Designing a minibinder against a Paenibacillus BC1872 family protein

The target was a BC1872 family protein from Paenibacillus.

Target sequence: MTQTALTREQVLALKPGNNLDLIVAIEVMGHEPGEFKDGWIKLGPKFEGCPKRYSTDMSAAWEVIKTVQKEWAWEMKMHNTACEVDVYIGRKVYTSKNVSEAICKAALLAVLDI

Starting binder sequence: GEAEWDEYERFLLTVKEVASTPEHARLAQRYIVELRAARRRARLPGDAERAFEVVARKLIAHGVIRRVN

Predicted structure:
């Protein structure tokens, strides 16, 4: 499959897990994909490792916020039920019951300007 | 030399920073400590590479990193 640019629709269709984590690692956190295109990232010329679980682990997702806040304003708005959160990064927003997913997707929409 | 030791320590810190799970981060931290101890004991040319290879093999055995060519 050849894909030179991610669309908004493709980003929003990603589910929490390794594929979303990999794309966050590459597009937001500045890592390079591994040689085998199997969900690993490069760690220098001789080694590879798995990306952090940005989309399922809040501690990892918080690192995404720390990275994007260098360039974009951000805000989180909790719904009264405490079941959903709106995450704003720059002029982009995503809403989810999964806070880590919302952070990842809002960050991708902002960084990719989609 | 000192630049080589610095390079290896930076690599392990990166491994810790990007570690997929908290357990992998703790392993990376353990081997940072091990590398620093080896650095303090270093006597001979090549000691940095030998010490780094030891910790890298341990990280590979735990599935934290893998070797590529």
């Amino acid at each position: 499959m050849t894909q030179t640019a991610l669309t908004r629709e493709q980003v929003l269709a990603l589910k929490p897990g390794n594929n979303l984590d990999l794309i966050v690692a590459i597009e937001v956190m500045g890592h390079e994909p591994g040689e085998f295109k199997d969900g690993w990232i490069k760690l220098g010329p001789k080694f590879e490792g798995c990306p952090k679980r940005y989309s399922t682990d809040m501690s990892a997702a918080w690192e995404v916020i720390k990275t994007v806040q260098k360039e974009w304003a951000w805000e989180m708005k909790m719904h009264n039920t405490a079941c959903e959160v709106d995450v704003y990064i720059g002029r982009k927003v995503y809403t989810s019951k999964n806070v880590s997913e919302a952070i990842c997707k809002a960050a991708l929409l902002a960084v990719l300007d989609i | 030399g000192e630049a080589e030791w610095d390079e290896y320590e930076r690599f392990l810190l990166t491994v810790k920073e990007v570690a997929s799970t908290p357990e992998h981060a703790r392993l990376a931290q353990r081997y940072i400590v091990e590398l620093r101890a080896a650095r303090r004991r270093a006597r001979l040319p090549g000691d940095a590479e030998r010490a780094f290879e030891v910790v890298a093999r341990k990280l590979i055995a735990h599935g934290v990193i893998r070797r590529v060519n």

All structures and outcomes below were computed predictions, and none was confirmed by experiment.

Following E17T/R67M, the complex showed poorer predicted binding than with the starting binder. Binder E17, in helix 1, had made a backbone hydrogen bond to target K52, and binder loop residue R67 had rested against target F47. The mutant could not be placed reliably, and the effects of its two mutations could not be separated. The starting design remained the running best.

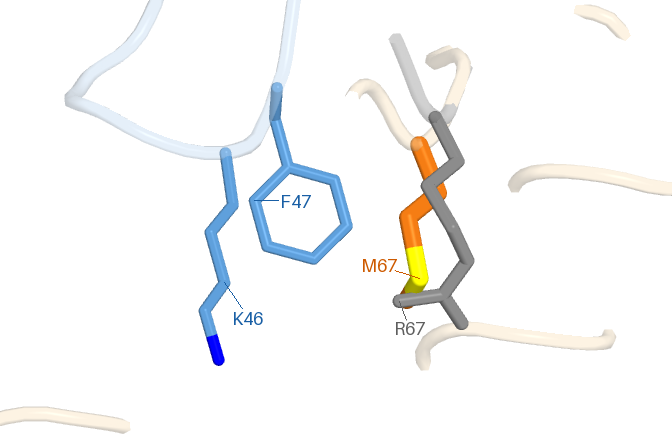
R67M near target K46 and F47, with the old side chain gray, the new one orange and target residues blue. Dashes in these pictures mark polar contacts in a single prediction; the description keeps to bonds found in a majority of the models.

Per the model, S20R probably enhanced recognition of the target greatly. The small serine in this binder loop had only grazed target C50 through R53. Arginine hydrogen-bonded to target N18 and lay against C50 and R53, so its longer reach apparently outweighed any repulsion from the positive R53. S20R was carried forward.

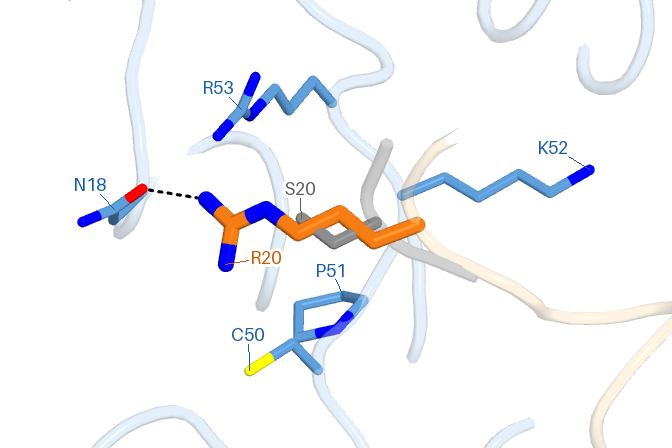
S20R with target N18, C50, P51, K52 and R53.

In the presence of R66L, modelled binding appeared sharply diminished. Binder R66 had formed salt bridges with target D38 and E48, leaned on W40, and paired its backbone with that of E48. The leucine design had no dependable pose. Leucine can make the same backbone bond, which suggests that the charged side chain was what anchored this loop.

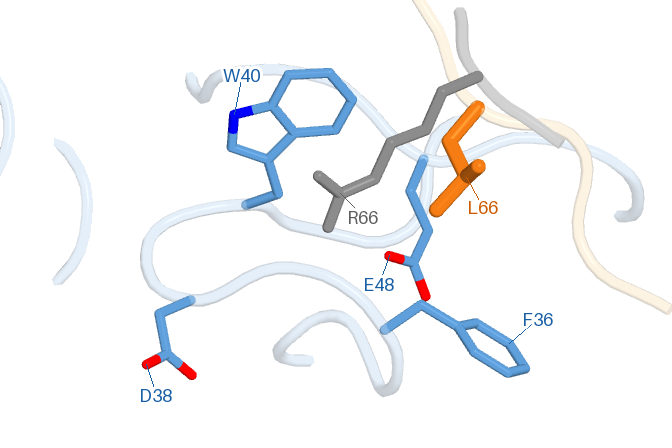
R66L with target F36, D38, W40 and E48.

For R67E, the predicted call was reduced binding. Glutamate touched target F47 just as arginine had, so the contacts did not explain the loss. One possibility is that a negative charge was unwelcome in a binder loop lying near target D38 and E48.

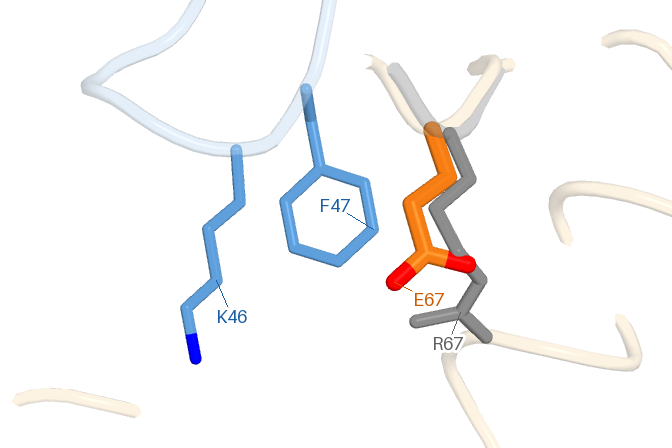
R67E with target K46 and F47.

The computed verdict on R67W was much worse binding. A rigid aromatic group replaced the flexible arginine beside target F47, and the binder's position became uncertain. Methionine, glutamate and tryptophan all removed the positive charge at binder position 67, a plausible common thread, although methionine was never tried alone.

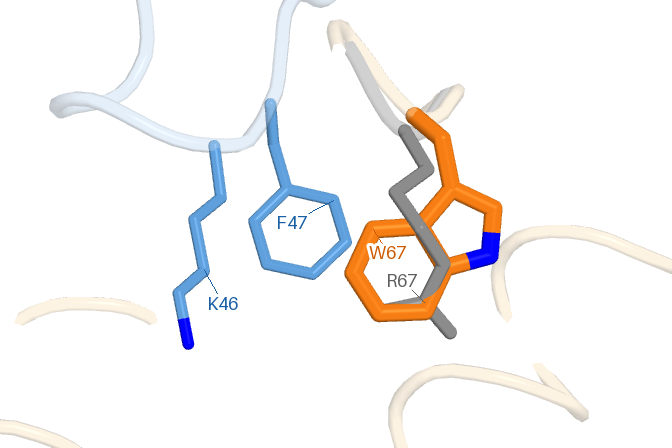
R67W with target K46 and F47.

Following V18T/N69H, the complex showed improved predicted binding. In binder helix 1, V18 had contacted target H31 and L43, and the similarly shaped but more polar threonine kept only L43. At the binder's C-terminus, N69 had scarcely reached target E35, whereas histidine hydrogen-bonded to it. That bond may have helped, but neither mutation was tested separately. Both joined S20R in the running best.

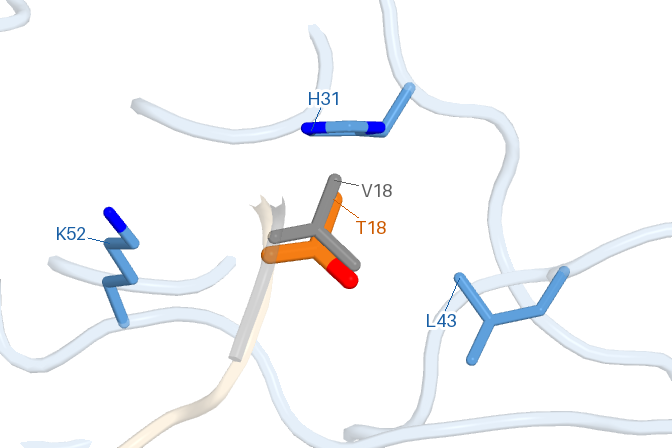
V18T with target H31, L43 and K52.

Per the model, F11L/V68A probably impaired recognition severely. Binder F11, in helix 1, had nestled against target L43 and F47, while leucine merely brushed L43. Alanine at binder position 68 retained valine's backbone bond to target K46 and its contacts with K46, F47 and E48. Elsewhere, binder T18 lost target L43, binder E17 came near the like-charged target E63, and binder R20 gained a backbone hydrogen bond to target R53. Reduced hydrophobic packing was a likely cause, though either mutation could have contributed.

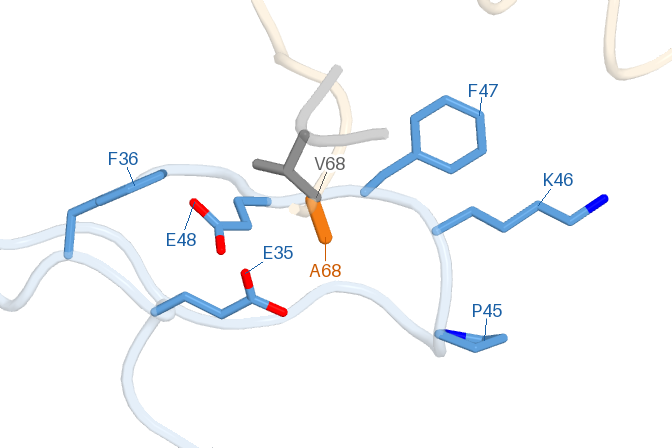
V68A with target E35, F36 and P45 through E48.

With V15F present, predicted binding appeared greatly diminished. Binder V15, in helix 1, had made only glancing contact with target L43, and the phenylalanine design gave no trustworthy arrangement of the complex. The ring may have been too bulky, since a light contact need not mean there is space to fill.

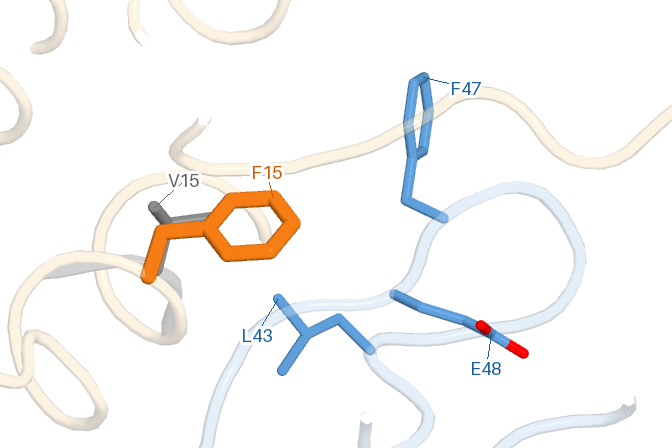
V15F, overlaid on the earlier design's pose, with target L43, F47 and E48.

The predicted call on F11M/R20K was a large reduction in binding. Methionine at binder position 11 still met target L43 and F47. Lysine at binder position 20 stayed against target C50 and the like-charged R53, but lost the hydrogen bond to N18 and the contact with P51. The visible losses were at position 20, yet this design could not rule out a cost from removing the aromatic ring.

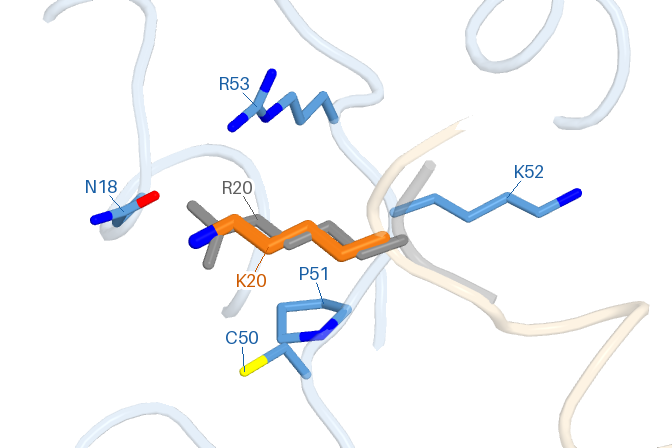
R20K with target N18, C50, P51, K52 and R53.

For E17D/F52W, the modelled verdict was worsened binding. The shorter aspartate preserved the backbone hydrogen bond to target K52, and tryptophan in binder helix 3 met target F47 as phenylalanine had. Binder T18 lost touch with target L43, hinting at a small shift, but the contacts offered no clear explanation.

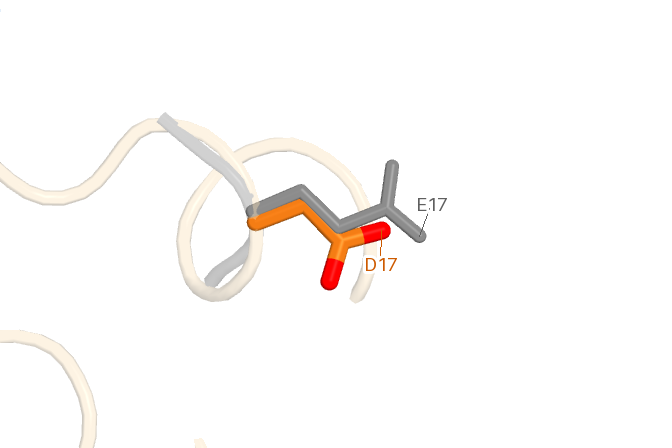
E17D, with no target residue close enough to be drawn.

Following A19V, the complex showed better predicted binding. Alanine in this binder loop had hardly touched target K52, while valine made a backbone hydrogen bond to target R53. Binder K16 also gained a backbone bond to R53, and binder E17 now lay against target K52 and formed a salt bridge with it. In exchange, binder T18 left target L43, and binder R20 gave up its packing against target C50 and P51. Valine's branched side chain restricts the backbone and may have reseated the whole segment. A19V was added to the running best.

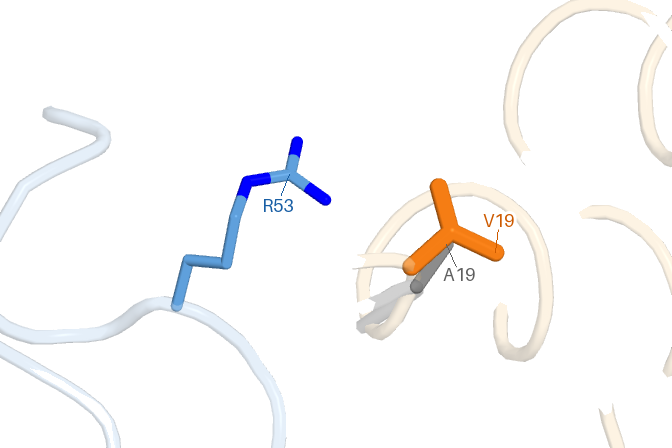
A19V with target R53, the old binder overlaid on the new pose.

According to the model, G63L/V68E probably impaired recognition by a wide margin. In the binder's C-terminal loop, G63 had skimmed target W40, while V68 had sat against target E35, K46, F47 and E48 and paired its backbone with K46. The mutant found no convincing placement. Glutamate may have been repelled by target E35 and E48, or leucine may have prevented a bend that glycine allowed.

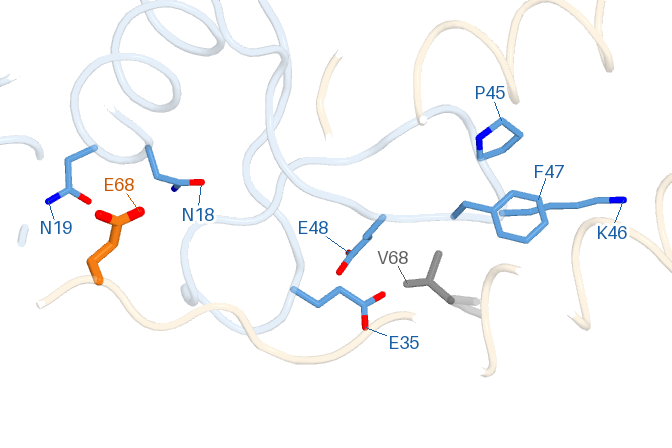
V68E, overlaid on the earlier design's pose, with target N18, N19, E35 and P45 through E48.

In the presence of R20K alone, predicted binding appeared strongly diminished. Like arginine in the running best, lysine formed a salt bridge with target D21, hydrogen-bonded to the P51 backbone and touched R53. It picked up target C50 but lost N18, and binder K16 and E17 lost backbone bonds to target R53. Positive charge thus seemed insufficient, probably because arginine's broad guanidinium group can serve more partners at once.

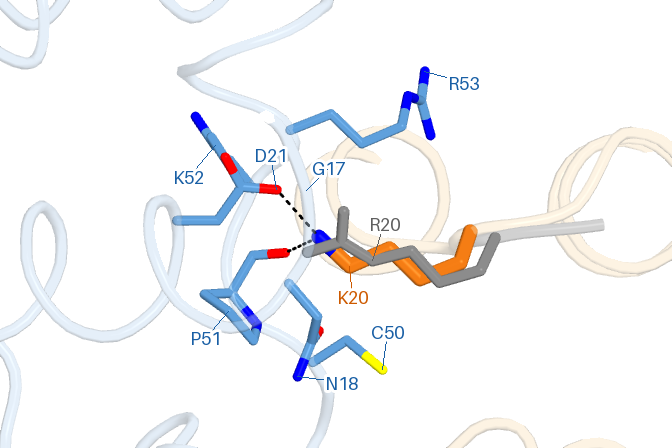
R20K with target G17, N18, D21 and C50 through R53.

For I65F, the predicted call was far weaker binding. Phenylalanine in the binder's C-terminal loop met target F47 as isoleucine had, but contacts changed elsewhere. Binder K16 lost its backbone bond to target R53, binder E17 lost its packing and salt bridge with target K52, and binder R20 came close to the like-charged target R53. The larger ring may have nudged the whole binder out of position.

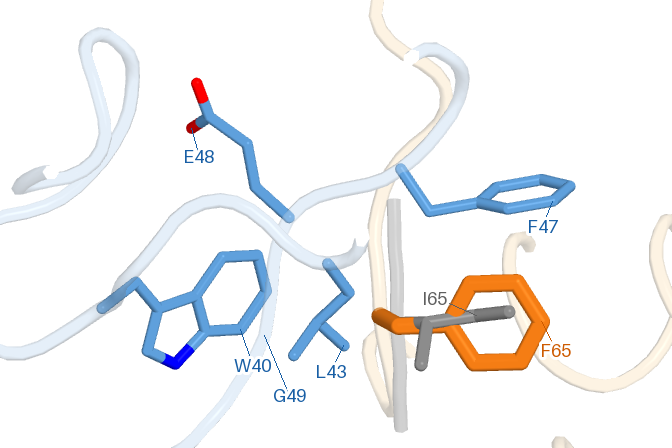
I65F with target W40, L43, F47, E48 and G49.

The computed verdict on V64T/I65Y was much poorer binding. Binder V64 had lightly touched target W40 and G49, next to the contact between binder I65 and target F47. With both replaced, the model could not settle on a pose. This fitted the idea that an aromatic ring was too large for position 65, although the polar threonine may have added to the loss.

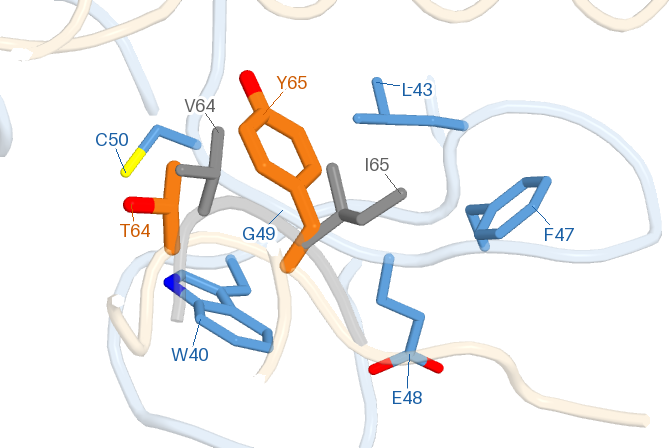
V64T/I65Y with target W40, L43 and F47 through C50.

Following F52R, the complex showed impaired predicted binding. Arginine in binder helix 3 kept phenylalanine's contact with target F47 but brought a positive charge near target K46, and binder R20 lost its hydrogen bond to target N18. Repulsion was a plausible contributor, as was a poorer fit against the target's ring.

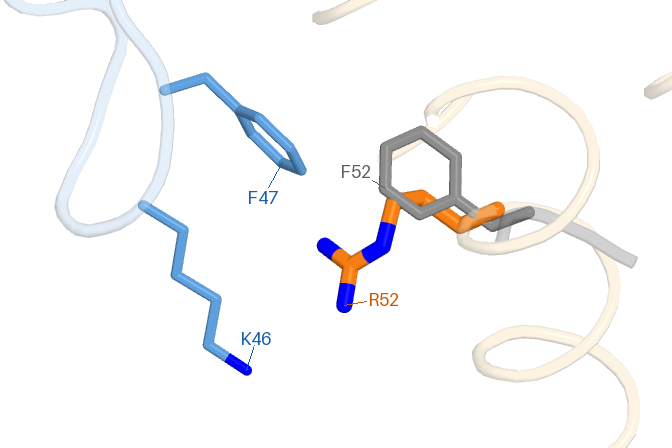
F52R with target K46 and F47.

Per the model, V15I probably left recognition of the target intact. Binder V15 had no consistent target contact in the running best, and isoleucine only just reached target L43. One extra carbon was apparently tolerated where a phenylalanine ring had not been, but it brought no clear gain and was not kept.

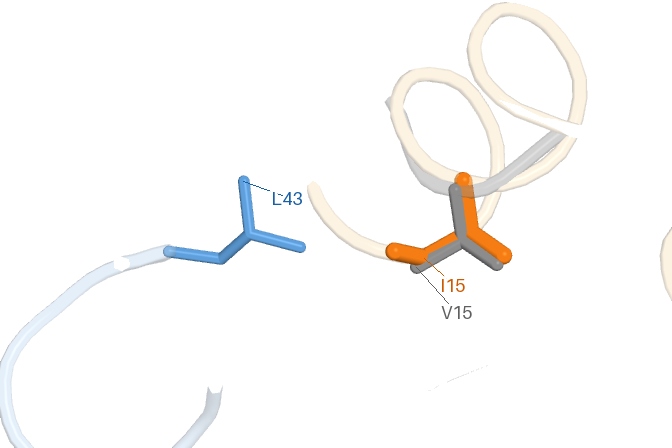
V15I with target L43.

With F11H/T14V present, modelled binding appeared greatly diminished. In binder helix 1, F11 had lain against target L43 and F47, and T14 against target K52. The mutant could not be positioned with confidence. Polar histidine was probably a poor match for the hydrophobic patch. Every design that replaced F11 fared much worse, but each carried a second mutation, so the cost of that replacement was never isolated.

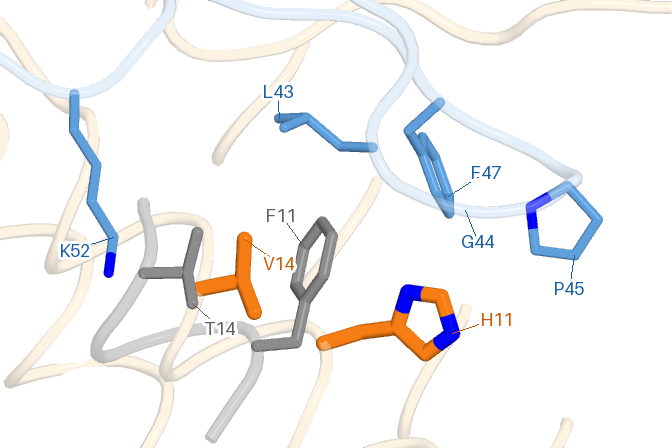
F11H/T14V with target L43, G44, P45, F47 and K52.

For V55I, the predicted call was essentially unchanged binding. Neither valine nor isoleucine at this position in binder helix 3 made lasting contact with the target, which probably explained why the conservative swap mattered so little. It was not carried forward.

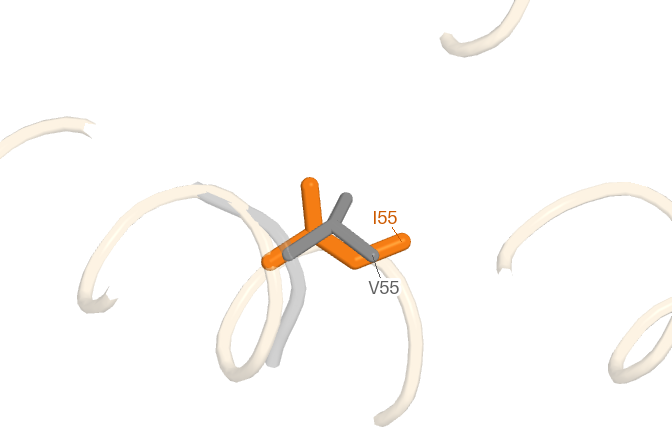
V55I, with no target residue close enough to be drawn.

The best design overall carried V18T/A19V/S20R/N69H. Its predicted binding was far better than that of the starting binder, and its interface was modelled with confidence.

Final binder sequence: GEAEWDEYERFLLTVKETVRTPEHARLAQRYIVELRAARRRARLPGDAERAFEVVARKLIAHGVIRRVH

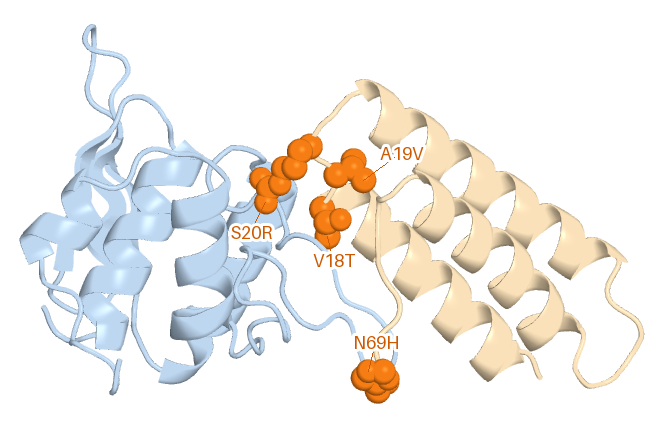
The whole final complex, with the target pale blue, the binder pale orange and the side chains that differ from the start as orange spheres.

Taken together, the predictions favored a binder that surrounded target F47, using F11, F52, A56, I65, R67 and V68. This largely hydrophobic cluster did best with phenylalanine at positions 11 and 52 and branched aliphatic side chains at 65 and 68, though the evidence for 11 and 68 came only from paired mutations. The model also preferred arginine at binder position 66, where it bridged target D38 and E48, and at position 67.

A second anchor ran along target C50 through R53. Here the predictions favored arginine over serine or lysine at binder position 20, where it reached target N18, D21 and the P51 backbone. They also favored valine at position 19, which came with backbone bonds to target R53 and a salt bridge from binder E17 to target K52. Binder T18 and H69 helped as a pair, although the histidine's bond to target E35 was not among the final contacts.

The predictions argued against aromatic bulk at binder positions 15, 65 and 67, positive charge at 52 near target K46, negative charge at 67 and possibly 68, and giving up the arginines at 20, 66 or 67.